Nanobody design against a CdiI immunity protein domain

The target is a CdiI immunity protein domain-containing protein from Actinomycetota, and the sequence used here may cover only one domain of it.

Target sequence: MPYQPMTLAELAGHLSAAADDEYRWRMIAEFLEEYRHEPPDVRASLLVTEPDSTGDERWDVFLAALAEHLAARDHHAGPSWADGRRLARFWFPFNTPAARVDAIVHAPAAFRGRGVFVAPQELEVA

The site spans helices and loops, with hydrophobic side chains lying among several arginines. The binder is a nanobody (VHH).

Starting sequence: QVQLQESGGGLVQAGGSLRLSCAASGSQFRISFTGWYRQAPGKEREFVAAIINKDDTEYRDSVKGRFTISRDNAKNTVYLQMNSLKPEDTAVYYCAAVVLVGGRLQLYWGQGTQVTVSS

In silico complex, binder last:
Amino acid sequence: MPYQPMTLAELAGHLSAAADDEYRWRMIAEFLEEYRHEPPDVRASLLVTEPDSTGDERWDVFLAALAEHLAARDHHAGPSWADGRRLARFWFPFNTPAARVDAIVHAPAAFRGRGVFVAPQELEVA
Amino acid sequence: QVQLQESGGGLVQAGGSLRLSCAASGSQFRISFTGWYRQAPGKEREFVAAIINKDDTEYRDSVKGRFTISRDNAKNTVYLQMNSLKPEDTAVYYCAAVVLVGGRLQLYWGQGTQVTVSS
Repeated sequence: MPYQPMTLAELAGHLSAAADDEYRWRMIAEFLEEYRHEPPDVRASLLVTEPDSTGDERWDVFLAALAEHLAARDHHAGPSWADGRRLARFWFPFNTPAARVDAIVHAPAAFRGRGVFVAPQELEVA
Repeated sequence: QVQLQESGGGLVQAGGSLRLSCAASGSQFRISFTGWYRQAPGKEREFVAAIINKDDTEYRDSVKGRFTISRDNAKNTVYLQMNSLKPEDTAVYYCAAVVLVGGRLQLYWGQGTQVTVSS
């Protein structure tokens, strides 16, 4: 049976169905792990289909930021469906005082530009 | 382009007060975050106080109850009222802002203002 890596649109389905953030971050990590092991043309294909809404604007904008971030790291233009998606209020996925002030300074441009303040280490997989 | 300019620093005796200002200037922008960081010689820059979104304030524990951050949106200016100053508050104080420019949020820093607290 041919292996098919998770698309970003399929990740959105997992985020929508998740009971808590621990599960959401586990699914994000699984997506990122699969993504980093794919050839560049496959990576680009994983981002092109617009996800359905997760039901949570914060996670919807997170996915747009992630698509732009990954495409930029792969030296490709991000998918057009992600353009202009931004939160009106800042969101700190890791909301301790230390994490908030760290994320203001260090969040990657694709995330900060959209109001999602996540530190870069949270987007790394082992 | 947005520019941030701090003012109001200076030399003050322990127990005294200072009010720092950070004025934002430039074309067409809206400020979504303002904050103060400080750096003493030989130390890393550390967080002092911030206004996140409209209503959320954060303070470093060592300044809670002594420092108050506030904002005047009409003037695009953020203030840090520093009371009961201690020698350990001596540092260069930097204003930081996250500003919506052309549909994207960007981080800007001021040049800093020196605060010196003598015992």

Numbering runs sequentially along each chain and follows no antibody scheme. At the start, the binder's CDRs meet target residues including R86, F90, F92, I104, R112 and G113, while its framework rests against target V101 and V105. Salt bridges reach target E68 and R100.

All structures and binding effects described here are computed, not measured. Each mutant makes one replacement in the incumbent, the best design so far, and is compared with it.

1. With L105N in CDR3, the nanobody is predicted to bind far more tightly. The leucine lies against target F90 and G113, and its main chain forms a hydrogen bond with that of G113. Asparagine keeps these contacts, also touches target R112, and adds hydrogen bonds to the backbone of R112 and G113. The likely advantage is that its amide satisfies backbone groups that a hydrocarbon side chain can only cover. This mutant becomes the incumbent.

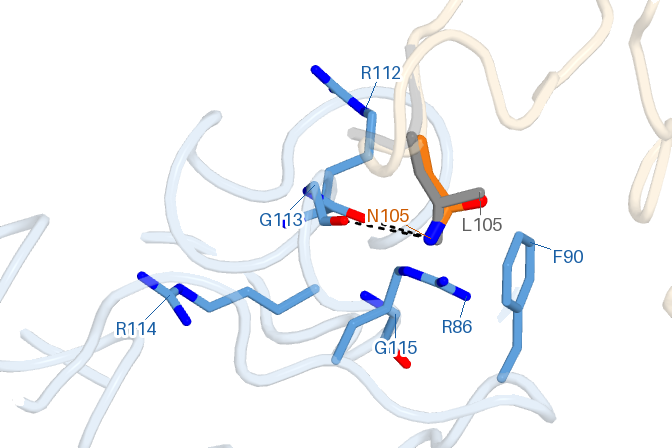
Binder replacement L105N is shown with the old side chain in gray, the new one in orange and target residues, including F90, R112 and G113, in blue. These views use one predicted model apiece and draw its polar contacts as dashes; the text counts only contacts that most of the models share.

2. N53E, in CDR2, is predicted to be beneficial. In the incumbent, the asparagine simply rests against target F90. Glutamate retains that contact and forms a hydrogen bond to the F90 backbone, perhaps because its extra length places an acceptor more favorably. A negative charge may also suit this arginine-rich site, although no salt bridge appears. The replacement is carried forward.

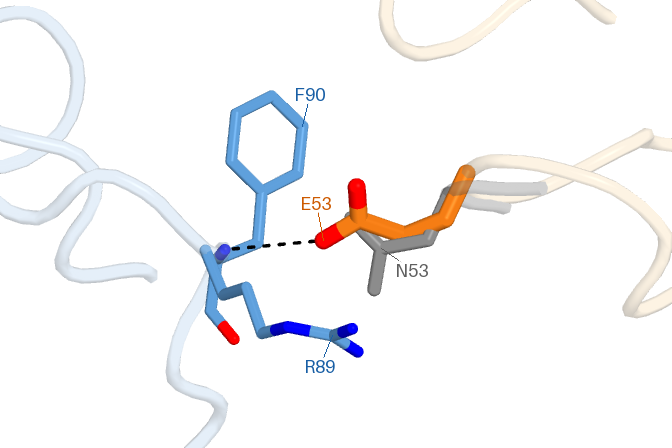
Binder replacement N53E is shown beside target R89 and F90.

3. L107Y, in CDR3, is predicted to bind much worse. The leucine fits against target V105 and R112, whereas the tyrosine mutant cannot be placed on the target with confidence. A large, rigid ring may be too much for this space, but there are no reliable new contacts to confirm that. Leucine stays.

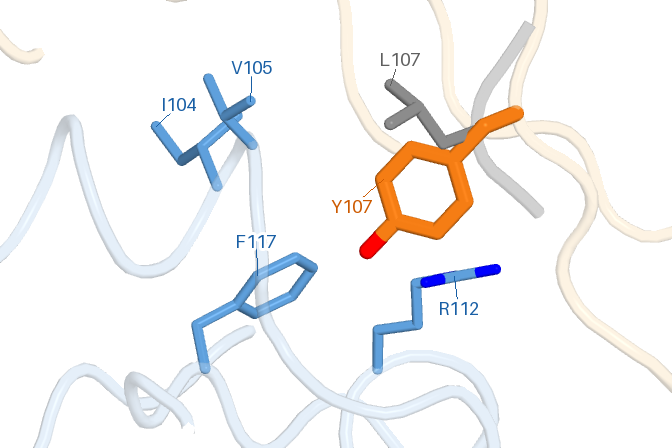
Binder replacement L107Y appears with target I104, V105, R112 and F117.

4. V98I, also in CDR3, is predicted to be neutral. Isoleucine preserves the valine's contacts with target F90 and I104 and extends to F117. Elsewhere, binder I52 loses touch with target R100 and binder E58 with target P97, while binder R30 no longer sits near the like charge of target R86. The gains and losses may cancel, and the incumbent keeps its valine.

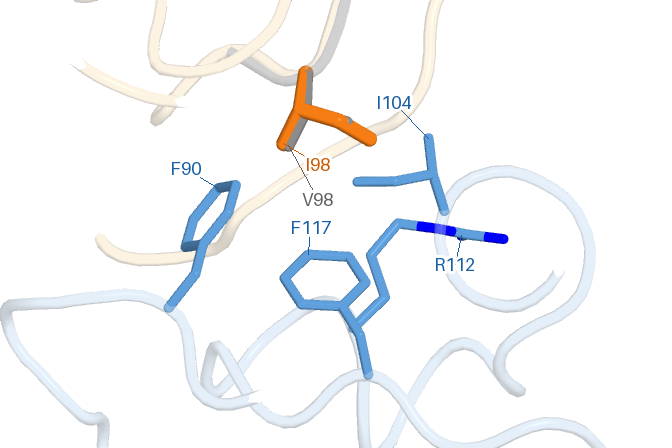
Target F90, I104, R112 and F117 are drawn around binder replacement V98I.

5. When CDR3 takes R104Y, computed binding goes down. The arginine forms a salt bridge with target E68, donates a hydrogen bond to the backbone of A109 and touches G113, although it lies near positively charged target R114. Tyrosine sits against target G113 and R114 and bonds to the backbone of G84. These contacts apparently do not make up for the lost links to E68 and A109, so arginine is retained.

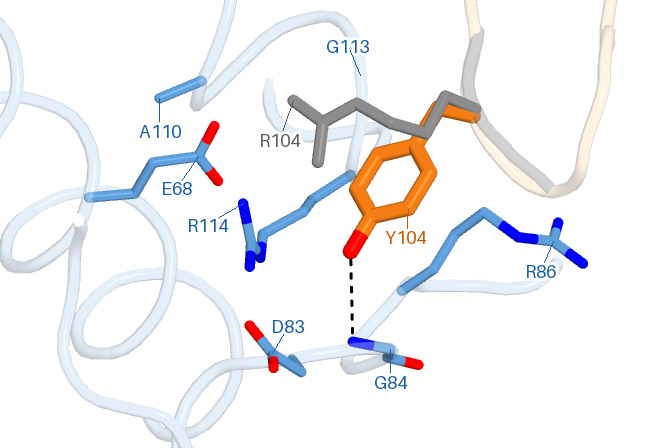
Binder replacement R104Y is shown among target residues including E68, G84, G113 and R114.

6. For N105I, predicted affinity is much lower. The incumbent's asparagine is hydrogen-bonded to the backbone of target R112 and G113, and the mutant yields no trustworthy binding arrangement. An isoleucine side chain cannot make those bonds, which is a plausible cause. The replacement is dropped.

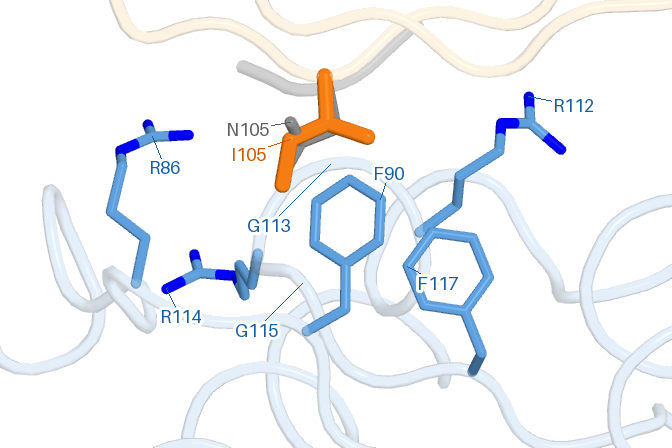
Binder replacement N105I appears near target F90, R112, G113 and F117.

7. N105T is predicted to bind far more weakly. Again the modelled complex is too uncertain for its contacts to be read. Threonine has a hydroxyl, but it is shorter than asparagine and branches next to the main chain. This suggests that bonding to the backbone of target R112 and G113 takes suitable geometry as well as polarity. Asparagine remains.

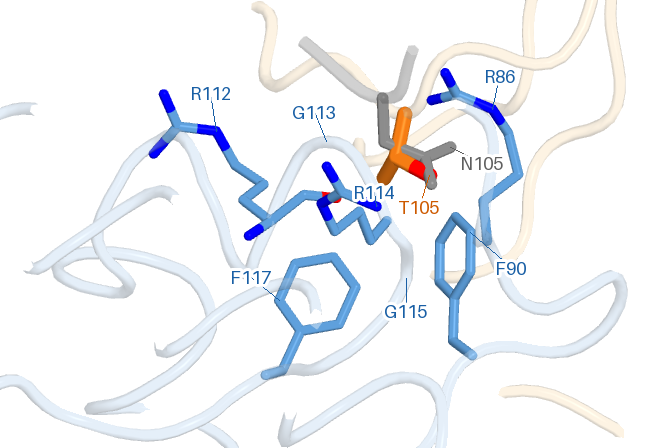
Target F90, R112, G113 and their neighbors are drawn with binder replacement N105T.

8. F33R, in CDR1, is predicted to be strongly deleterious. The phenylalanine makes a hydrophobic contact with target I104, and no dependable placement emerges for the arginine mutant. Putting a charge against this nonpolar surface is probably costly, even with a side chain of comparable size. The incumbent is unchanged.

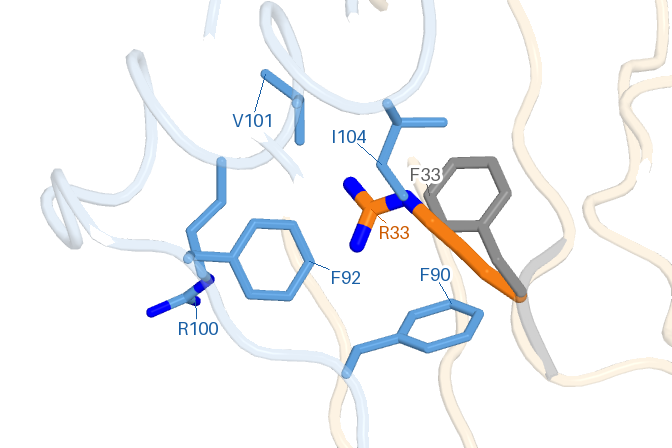
Binder replacement F33R is overlaid on the earlier design's pose, with target F90, F92, R100, V101 and I104.

9. With R104T, the nanobody is predicted to bind worse. Threonine only grazes target G113, giving up the salt bridge to E68 and the hydrogen bond to the A109 backbone. Both a large and a small neutral residue thus fall short of arginine, which suggests that its polar contacts outweigh any repulsion from target R114. Arginine is kept.

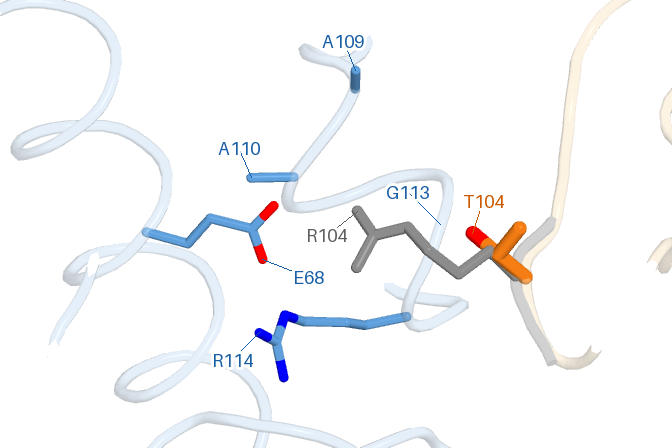
Binder replacement R104T is shown with target E68, A109, A110, G113 and R114.

10. G103S, in CDR3, leaves computed binding about the same. Glycine and serine both form a hydrogen bond to target R86 through the binder's main chain. The added hydroxyl finds no partner on the target, consistent with a small side chain being tolerated but contributing little. The incumbent keeps glycine.

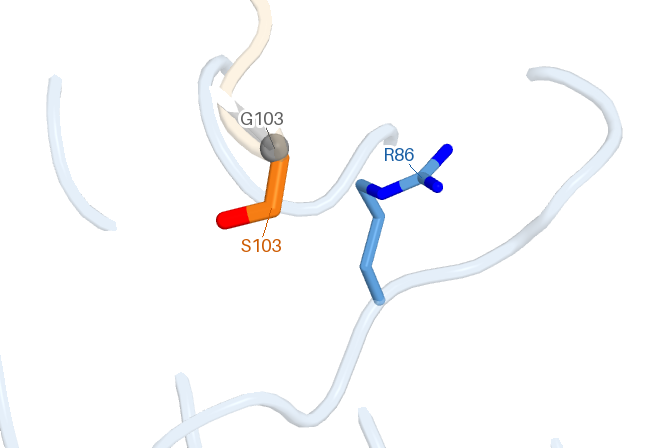
Binder replacement G103S appears next to target R86.

11. L100T, in the same loop, is predicted to bind more weakly. The leucine leans on target R86, while the shorter threonine makes no lasting contact. Binder R104 also loses its packing against target G113, and binder N105 loses a hydrogen bond to that residue's backbone. Binder R30 parts from target R86, but any relief of repulsion seems insufficient. Leucine, which may help seat the rest of CDR3, stays.

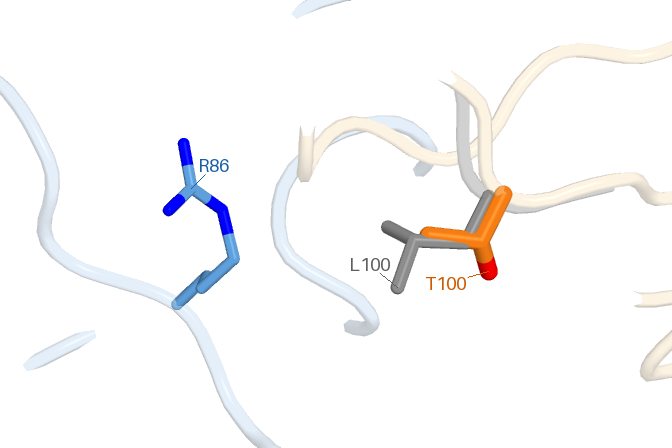
Target R86 is drawn with binder replacement L100T.

12. For S32M, in CDR1, predicted affinity is essentially unchanged. Methionine touches target F90 just as serine does, and binder R30 is no longer close to target R86. The longer nonpolar side chain picks up no new partner, and it is not carried forward.

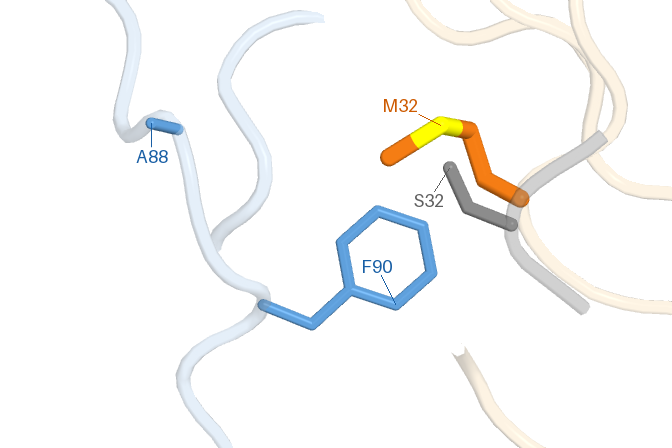
Binder replacement S32M is shown beside target A88 and F90.

13. V99F, in CDR3, is predicted to bind about as well as the incumbent. Neither side chain engages the target consistently, which probably explains why the extra bulk matters so little. Binder V98 loses contact with target I104 and binder R30 leaves the vicinity of target R86, with no clear net effect. Valine is retained.

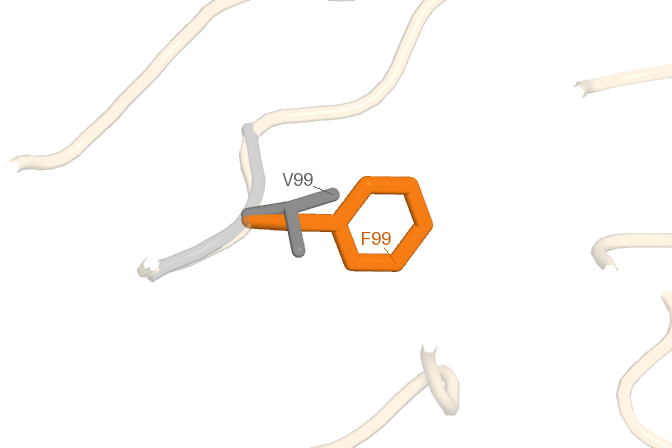
Binder replacement V99F is shown with no target residue near enough to draw.

14. With S32R, computed binding goes up. Arginine keeps the serine's contact with target F90 and adds a hydrogen bond to the backbone of A88. That bond appears to outweigh both the nearby positive charge of target R86 and a lost contact between binder I52 and target R100. Since methionine offers length without predicted benefit, the donor groups at the tip probably matter. This mutant is the new incumbent.

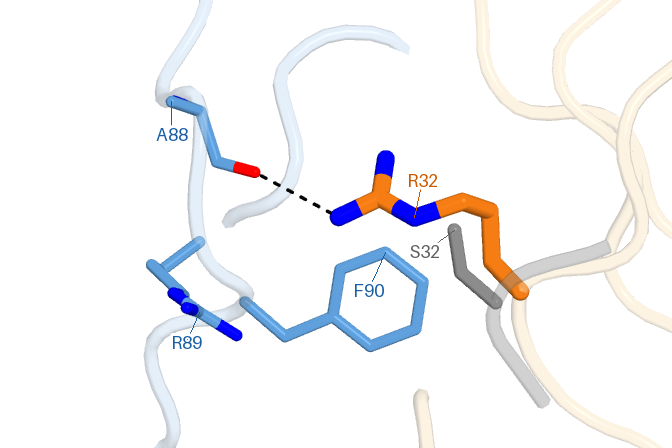
Binder replacement S32R appears with target A88, R89 and F90.

15. R32K is predicted to be deleterious. Lysine still touches target F90 and bonds to the A88 backbone, and it avoids the close approach to target R86, so the contacts do not explain the decline. Arginine's flat guanidinium group may simply make the same interactions better. The incumbent stands.

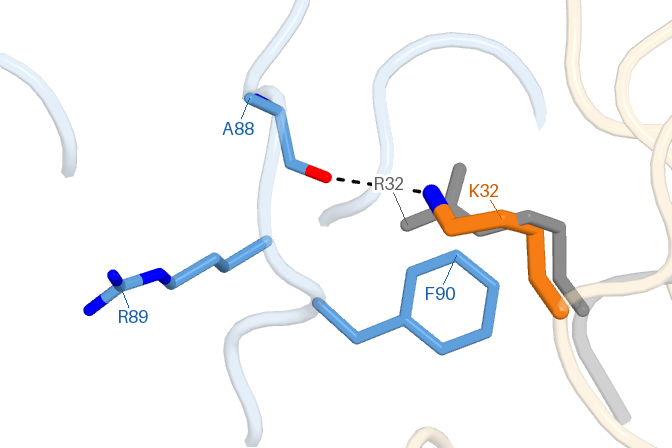
Target A88, R89 and F90 are drawn around binder replacement R32K.

16. R32I sends computed binding sharply down. Isoleucine maintains contact with target F90, but its side chain cannot donate a hydrogen bond to A88. Binder E53 also loses its bond to the target F90 backbone and binder L100 comes away from target R86, although binder V98 gains a contact with target F117. This wider disruption may be why isoleucine fares so poorly when methionine, also nonpolar, is tolerated in place of serine. Arginine remains.

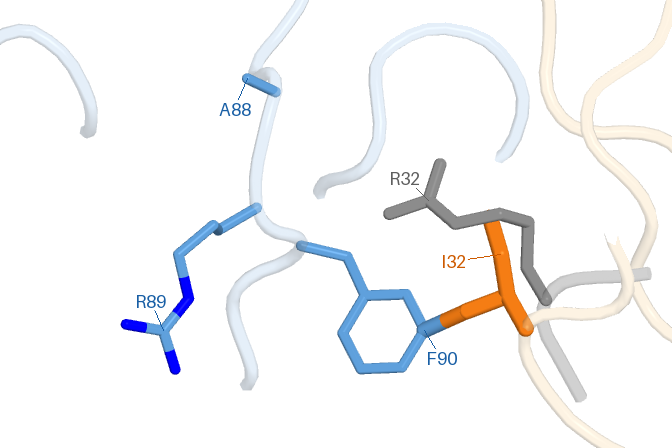
Binder replacement R32I is shown near target A88, R89 and F90.

17. The N105S mutant is predicted to bind much more weakly. Serine still touches target R112 and G113 and keeps the bond between main chains, but the side-chain hydrogen bonds disappear. Binder R104 loses its bond to target A109, and binder L100 and R32 both draw away from target R86. Serine is probably too short to stand in for the amide, and the loop seems to loosen as a result. Asparagine is kept.

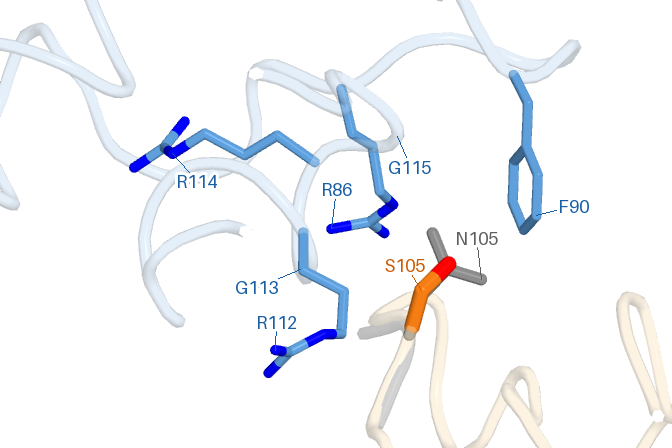
Binder replacement N105S appears among target residues including R86, F90, R112 and G113.

The best design overall is mutant 14, which carries S32R, N53E and L105N. It is predicted to bind far more tightly than the starting nanobody, and its interface is modelled with confidence.

Final sequence: QVQLQESGGGLVQAGGSLRLSCAASGSQFRIRFTGWYRQAPGKEREFVAAIIEKDDTEYRDSVKGRFTISRDNAKNTVYLQMNSLKPEDTAVYYCAAVVLVGGRNQLYWGQGTQVTVSS

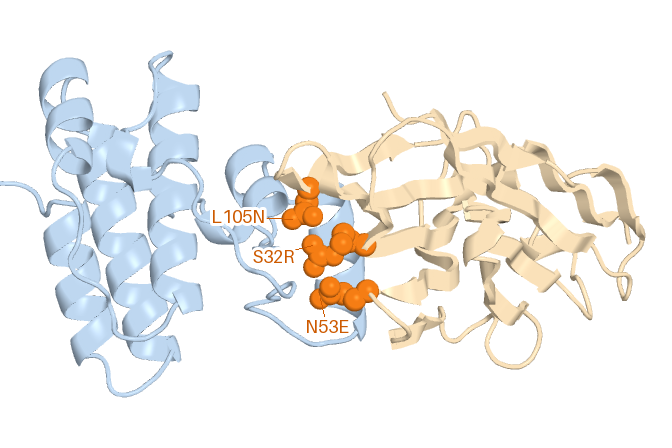
The whole final complex is shown with the target in pale blue, the binder in pale orange and the side chains that differ from the start as orange spheres.

Against this target, the predictions favor side chains that form hydrogen bonds to its backbone, a feature of every retained replacement. They favor asparagine at binder position 105 for target R112 and G113, glutamate at 53 for target F90, and arginine at 32 for target A88. Arginine is also preferred at binder position 104, where it pairs with target E68, so a neighboring positive charge is not reason enough to remove one.

Around these polar contacts, the predictions favor keeping hydrophobic binder residues: F33 against target I104, L100 against target R86, and L107 against target V105 and R112. Binder Y37, F47, I52 and W109 add packing, and binder E58 forms a salt bridge with target R100, but alternatives at these positions are untested. The replacements tried at binder positions 98, 99 and 103 make little predicted difference. The binder changes to avoid, by the same predictions, are arginine at 33, tyrosine at 107, threonine at 100, neutral residues at 104, lysine or isoleucine in place of arginine at 32, and aliphatic or short hydroxyl side chains at 105.